Researcher: The target is the [ribosomal protein bS18]-alanine N-acetyltransferase from Desulfobulbales: MQKAWSDRILVKAMASNDVEAVVDLEKQVFSPWNKSLIKSELKYASSIALVVKTAGELAGWCCCRYENTEAELLKMTVAEKWRRRSVATRLLNALESRLRAMSVESLYLEVRAKNVPATTFYNQAGFTVTGRRINYYSQPNDHALILQKLLYDH

The starting design is a 68-residue minibinder: MITLTHRQLSDHEVEFTLRDGDVVMTTIIEFEEVTPETIARAGRAELRHFIRFLEAGPDFAERREAAL

Co-folded model of the target and the binder:
């Protein structure tokens, strides 16, 4: 049953009726965003918010702001249940495609220095470390790695 | 009026300070190499971050993070 009608992974623009599911997803991470902040990013003019749905569930989300030729991926969260199912790859690919269509040339993001799965993923996706915010995160304490990907042809 | 200043703390560390009246945000960023270009780019990013802080108020405590 589940496989037959929910076999497809869909990346879509986030809508207001996705907010509650995104809030619930955020409860799974160290640095959750609250509902008010999620709603404000959905309304921000120069922003992109995407969700991934599979098997009738919200498997992941991200949000990004862009200005001129630079963009900042502010949040990406993938449900623990759906990790290693290409959800992050699909979110990132969809985001980059939209940013390229807007002539964005550089995408930046921040991630806990100790989050090895995430740092490995972004390195394999073509991001490189350009800096580090000292003790940016708490509970637990951690630095933020600042990563950059160039979105134009190499 | 927003002001942005920076102070190099070492060969690899720069402290950025943003102010809007009594509201102050500081951050220390470590670079592989400190150059005028890395400072300028980071300054633009810090300014955007601070403006978002001013917009969000109490919600800014929520950190940006591209986790998996």
């Amino acid at each position: 049953m589940q496989k037959a009608w929910s076999d497809r992974i869909l990346v879509k623009a986030m809508a207001s009726n996705d907010v509650e599911a995104v809030v619930d997803l955020e409860k799974q991470v160290f640095s959750p965003w609250n509902k008010s902040l999620i709603k404000s990013e959905l309304k921000y003019a120069s922003s992109i918010a995407l969700v991934v749905k599979t098997a009738g569930e919200l498997a992941g989300w991200c949000c990004c702001r862009y200005e001129n030729t630079e963009a900042e991926l502010l949040k990406m969260t993938v449900a623990e249940k759906w990790r290693r199912r290409s959800v992050a790859t699909r979110l990132l690919n969809a985001l980059e495609s939209r940013l390229r269509a807007m002539s964005v040339e550089s995408l930046y993001l921040e991630v806990r220095a100790k989050n090895v799965p995430a740092t490995t993923f972004y390195n394999q996706a073509g991001f490189t470390v350009t800096g580090r915010r000292i003790n940016y995160y708490s509970q637990p304490n951690d630095h933020a790695l600042i990563l950059q990907k160039l979105l134009y042809d190499h | 009026m927003i002001t942005l200043t920076h102070r190099q703390l070492s060969d690899h560390e720069v402290e950025f300070t943003l102010r809007d009246g009594d509201v102050v945000m500081t951050t220390i960023i470590e670079f592989e190499e400190v150059t005028p270009e890395t400072i300028a780019r980071a300054g633009r990013a810090e300014l955007r971050h601070f403006i978002r802080f001013l917009e969000a108020g109490p919600d800014f405590a929520e950190r940006r993070e591209a986790a998996l």

Where does it sit?

Modeller: All structures and outcomes here are computed predictions, with no binding measurements behind them. The binder's third strand pairs with target R132 and I134. Its helix forms salt bridges with target E70, E72, R65 and R133 and reaches a hydrophobic patch at target W33, L37 and L74. Its C-terminal loop, the tail, hydrogen-bonds to the backbone of target L74, M76 and E110.

Researcher: What does E30F/R41K/R63K/R64K do to the binder?

Modeller: This variant is expected to be a weaker binder. On the strand, F30 keeps the backbone pairing with target R132 but loses the salt bridge. On the helix, K41 only grazes target Y108. In the tail, K63 loses a hydrogen bond to target Y136, while K64 keeps the bridges to target E72 and E110. No single substitution can be blamed.

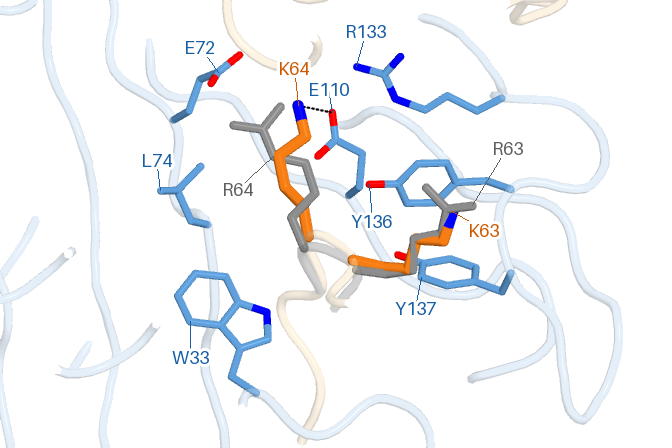
R64K and R63K, with old side chains gray and new ones orange, among target W33, E72, E110, Y136 and Y137 in blue. Throughout, dashed lines are the polar contacts of just the one model drawn; the text follows the consensus of the predictions, so the two can differ.

Researcher: And R44A/R48L/E62F/A67V?

Modeller: It is far less likely to bind, by the model, which cannot place it reliably. The helix arginines had bridged to target E70, R48 also to E72, and binder E62 had hydrogen-bonded to target N34. Removing those polar partners plausibly contributes.

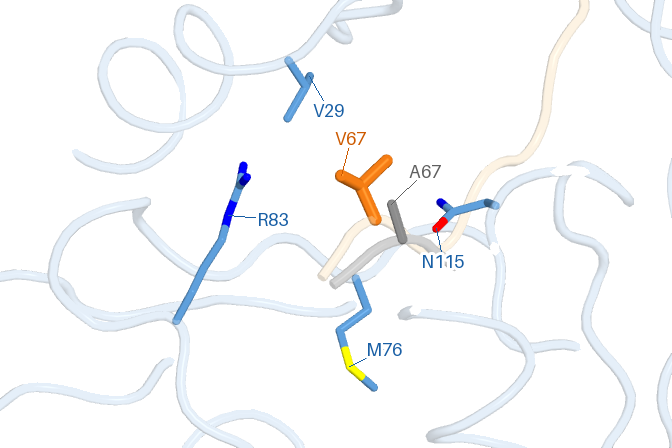
A67V with target V29, M76, R83 and N115.

Researcher: What about E65D, in the tail?

Modeller: Predicted binding is about the same, so the start remains the running best. The shorter acid loses the salt bridge to target R112 but keeps its hydrogen bonds to target S31 and the backbone of L74 and M76. That bridge appears dispensable.

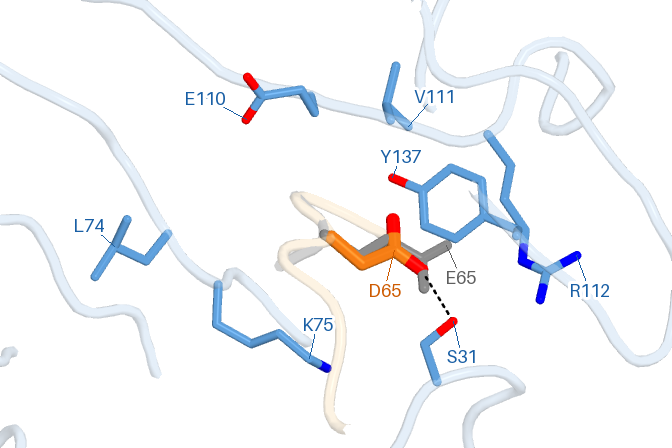
E65D with target S31, L74, K75, R112 and Y137.

Researcher: And R63V, nearby?

Modeller: A weaker binder is expected. Valine keeps the backbone bond to target W33 and rests against that residue, but gives up arginine's contacts with target Y136 and Y137. Binder R52 and E62 also lose touch with W33, suggesting that the effect spreads.

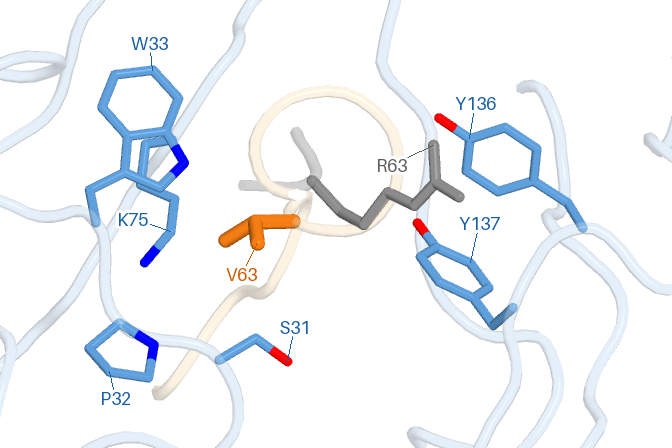
R63V with target W33, Y136 and Y137.

Researcher: How does E65Y fare?

Modeller: By the model, it is less likely to bind. Tyrosine lies against target S31 and Y137, but the backbone bonds to target L74 and M76 disappear along with the R112 bridge. The ring probably pushes the tail out of position.

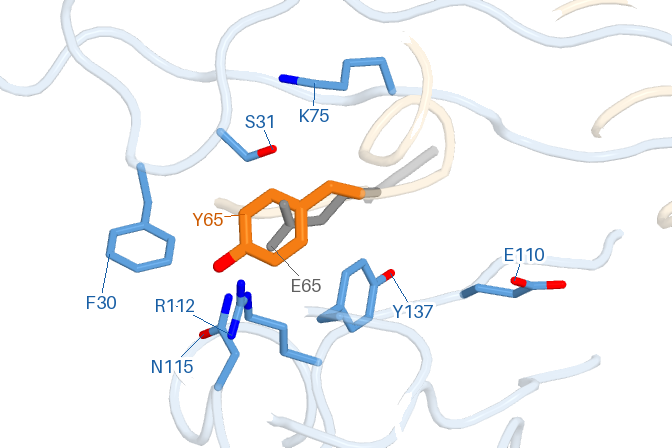
E65Y with target S31, K75, R112 and Y137.

Researcher: What of R41F/R48Y/E65Q/A66I?

Modeller: It is expected to be a much weaker binder, and no dependable bound structure emerges. Binder positions 48 and 65 lose their charges, and isoleucine adds bulk where A66 fitted against target L73, L109 and Y122. Either could matter, as could replacing R41 beside target Y108.

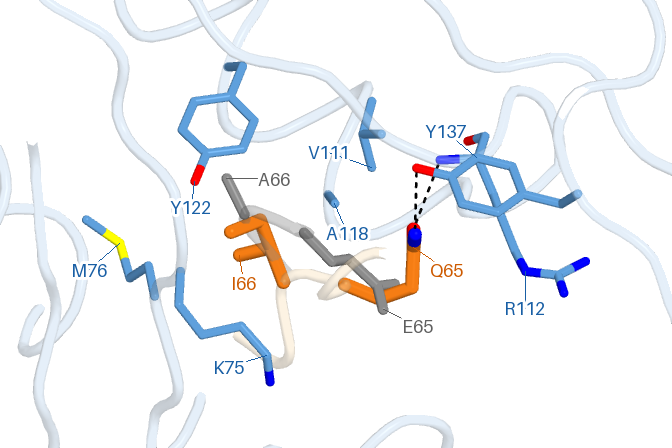
E65Q and A66I with target K75, M76, R112, Y122 and Y137.

Researcher: And E32P, in the binder loop after the third strand?

Modeller: This one is expected to be a stronger binder and becomes the running best. Glutamate had no lasting target contact, and proline only brushes target T130, so contacts do not explain the gain. Proline may stiffen the loop in a useful shape.

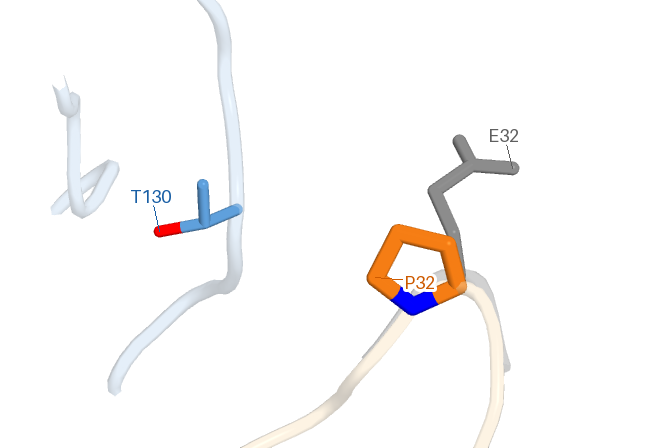
E32P beside target T130.

Researcher: What does E55M do on the helix?

Modeller: It makes binding less likely, by the model. Glutamate formed a salt bridge with target R65, whereas methionine finds no steady partner. The arginine seems to want a polar neighbour.

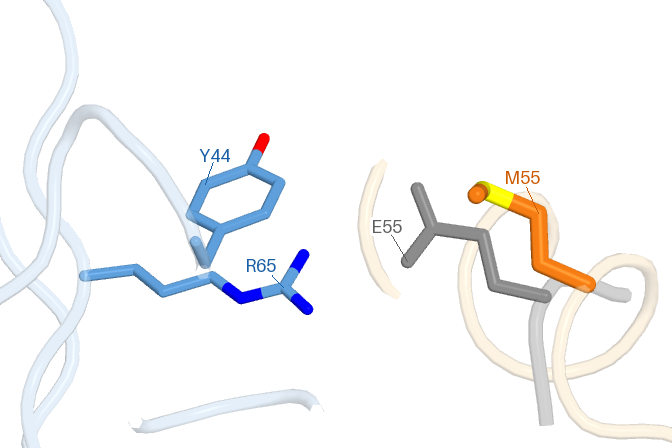
E55M with target Y44 and R65.

Researcher: And R52F, about a turn away?

Modeller: The variant is more likely to bind, by the model, and R52F joins E32P in the running best. Arginine bridged to target E41 but sat near the like charge of target R65. Phenylalanine settles against target W33, L37 and L74. Matching that hydrophobic patch and removing the repulsion probably outweigh the lost bridge.

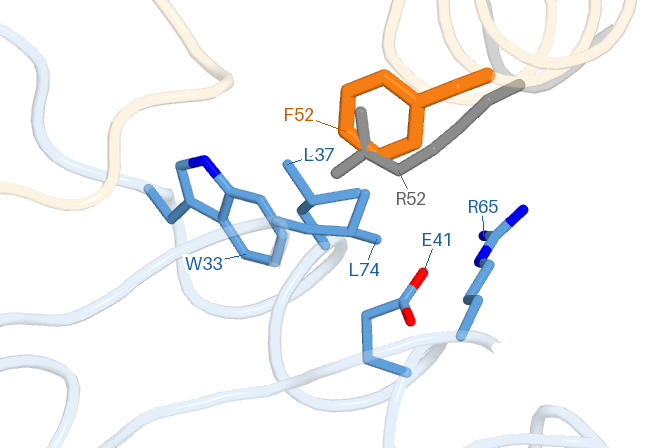
R52F with target W33, L37, E41, R65 and L74.

Researcher: What happens with R63T?

Modeller: It is expected to be a weaker binder. Threonine keeps the backbone bond to target W33 and adds packing with W33 and L37. However, binder R64 loses contact with target L74, and binder E65 loses its backbone bonds to target L74 and M76. The local gain seems to cost the tail its alignment.

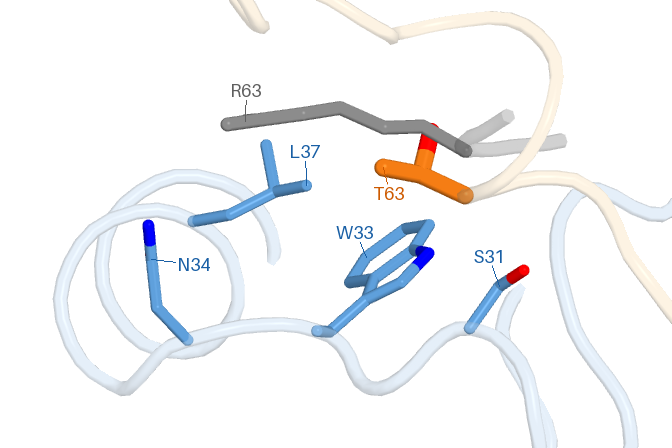
R63T with target S31, W33, N34 and L37.

Researcher: And E65W?

Modeller: Binding is less likely, by the model. Tryptophan touches target V111 and keeps the backbone bond to L74, but loses the one to M76 and the R112 bridge. Since aspartate shed that bridge harmlessly, disturbed backbone pairing is the likelier problem with both aromatics.

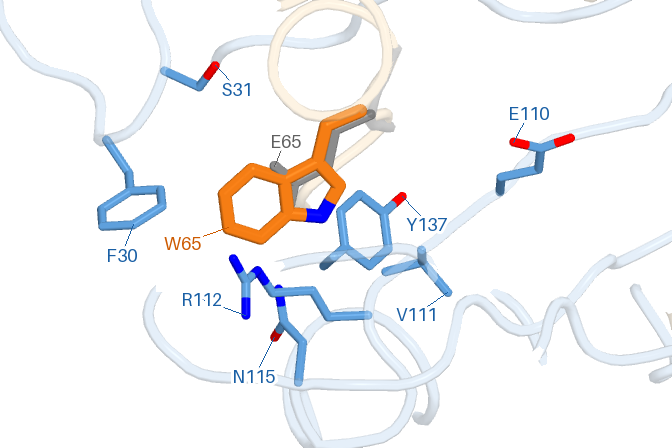
E65W with target S31, V111, R112 and Y137.

Researcher: How about E55Q?

Modeller: Expected binding is essentially unchanged, and the running best keeps E55. Glutamine replaces the salt bridge to target R65 with a hydrogen bond. Set beside methionine, this suggests that a polar contact suffices, charged or not.

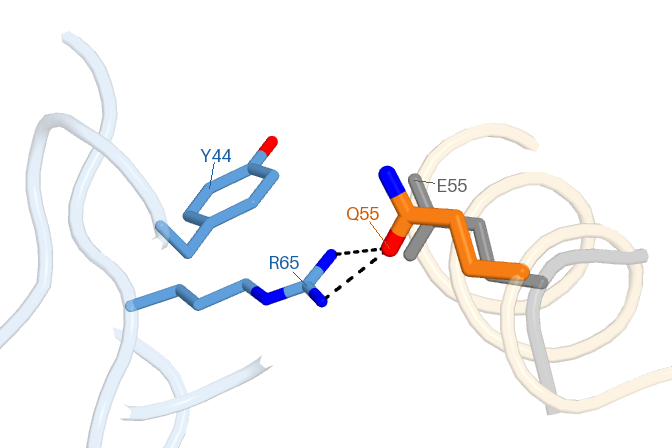
E55Q with target Y44 and R65.

Researcher: What does E30A/R41L/E46G/R48M give?

Modeller: A far weaker binder is expected. Salt bridges to target R132, R133, E70 and E72 vanish, and L41 scarcely reaches target Y108. M48 lies against target A71 and E72 without complementing the charge, and the tail loses its backbone bonds to target M76. Glycine may also loosen the helix, but these effects cannot be separated.

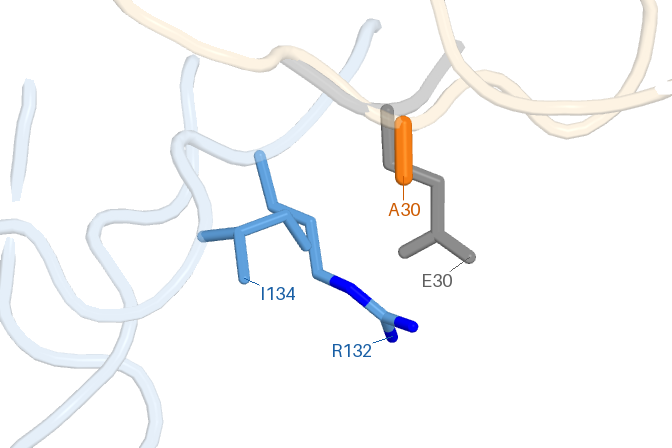
E30A with target R132 and I134.

Researcher: And A45M/E62A/R63T/A67G?

Modeller: This variant is expected to be a stronger binder, and all four substitutions enter the running best. On the helix, A45 hardly reached the target, while methionine packs against target Y108 and I146. A62 gives up a hydrogen bond to target S138, and T63 and G67 keep their backbone bonds to target W33 and M76. The new packing is a plausible cause, though nothing isolates it. R63T was unfavorable alone, so its companions apparently offset or alter its effect.

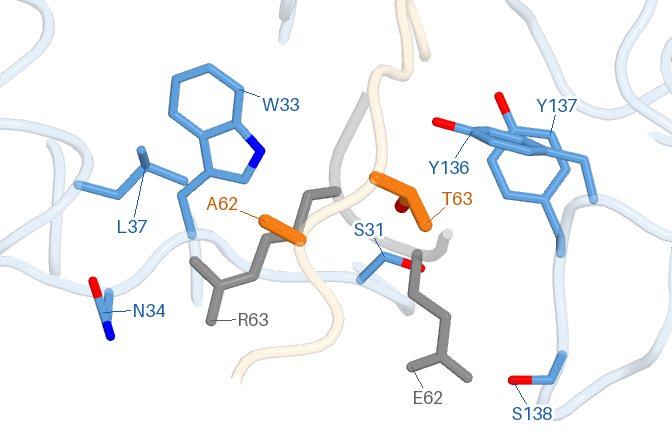
R63T and E62A with target W33, N34, Y136 and S138.

Researcher: What about H12R?

Modeller: It is about as likely to bind, by the model, and is not kept. Neither residue at this binder loop position makes steady contact with the target.

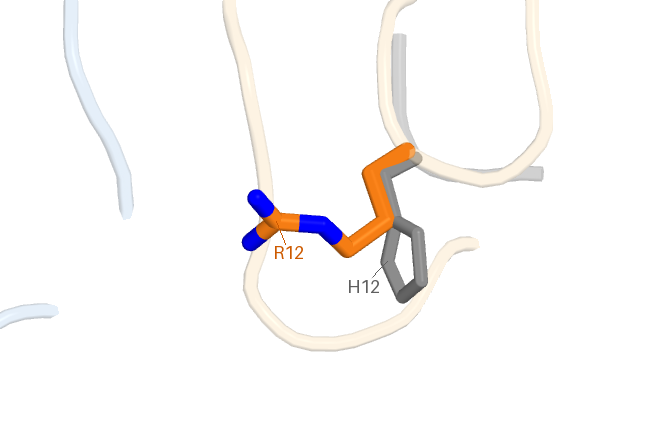
H12R, with no target residue near enough to draw.

Researcher: And F60P, in the loop after the helix?

Modeller: Predicted binding holds level, and F60 stays. Phenylalanine rested against target W33, N34 and L37, while proline has no lasting contact. The contacts do not explain why that loss is tolerated.

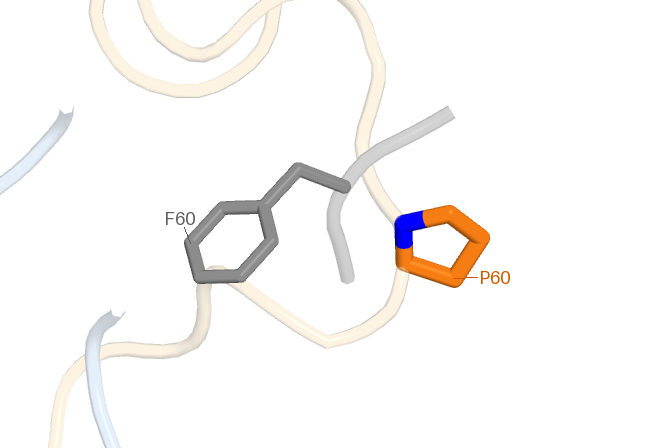
F60P, with the old binder overlaid on the new pose and no target residue near enough to draw.

Researcher: What does D11E do?

Modeller: It leaves expected binding much the same and is not carried forward. This binder loop position engages the target with neither acid.

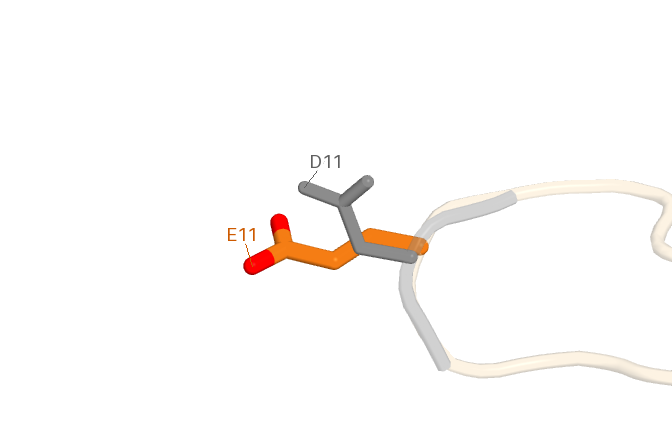
D11E, with no target residue within drawing range.

Researcher: And E30L/R44K/A66V/G67L?

Modeller: By the model, it is much less likely to bind. L30 and K44 lose the bridges to target R132 and E70. V66 loses alanine's fit against target L73, L109 and Y122 and its backbone bond to E110, while L67 loses the bond to target M76. The larger tail residues probably do not fit, though the lost bridges may share the blame.

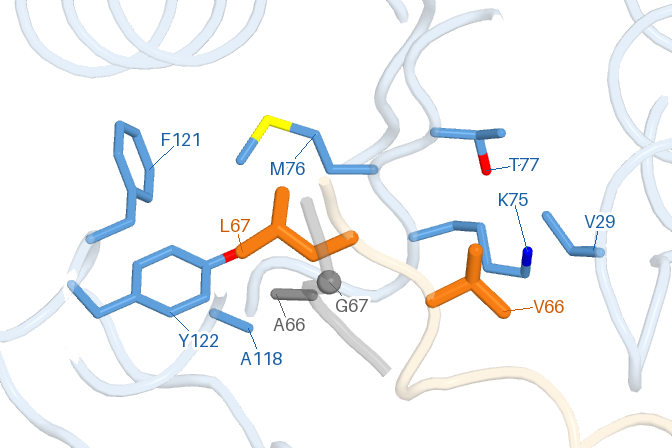
A66V and G67L, with the old binder overlaid on the new pose, near target K75, M76, F121 and Y122.

Researcher: How does E30F/R44A/R48L/F52R fare?

Modeller: It is expected to be a far weaker binder. F30 loses the bridge to target R132, and A44 and L48 abandon the acidic cluster of target E67, E70 and E72. R52 gives up the hydrophobic packing and returns a positive charge beside target R65, consistent with the earlier single substitution there.

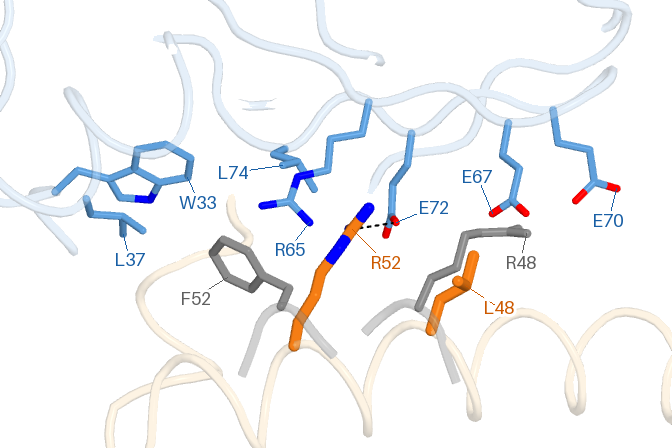
F52R and R48L with target W33, L37, R65, E67, E70, E72 and L74.

Researcher: Which design is best overall?

Modeller: The one carrying E32P/A45M/R52F/E62A/R63T/A67G: MITLTHRQLSDHEVEFTLRDGDVVMTTIIEFPEVTPETIARAGRMELRHFIFFLEAGPDFAATREAGL

It is expected to be a much stronger binder than the start, and its interface is predicted with confidence.

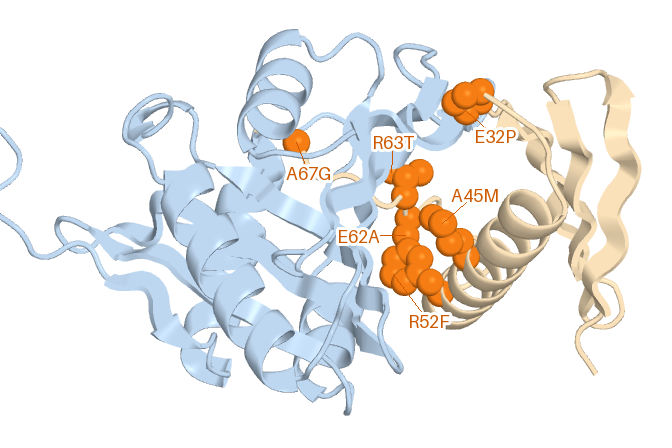
The whole final complex, with the target pale blue, the binder pale orange and side chains that differ from the start as orange spheres.

Researcher: So what does this target want from a binder?

Modeller: The predictions favor a strand paired with target R132 and I134 through binder positions 28 and 30, followed by proline at 32. On the helix, they favor phenylalanine at 52 for the target's W33 patch, a polar partner at 55 for target R65, and probably methionine at 45 against target Y108 and I146. Arginines at 44 and 48 suit the target's acidic cluster, and glutamates at 30 and 46 suit target R132 and R133, although that evidence comes from combined substitutions.

In the tail, they favor preserving the backbone bonds to target L74, M76 and E110. That goes with a positive residue at binder 64, glutamate or aspartate at 65, and probably small residues at 66 and 67. They argue against aromatics at 65, valine or threonine alone at 63, added bulk at 66 and 67, and trading the helix's charge pairs with target E70, E72 and R65 for hydrophobic side chains.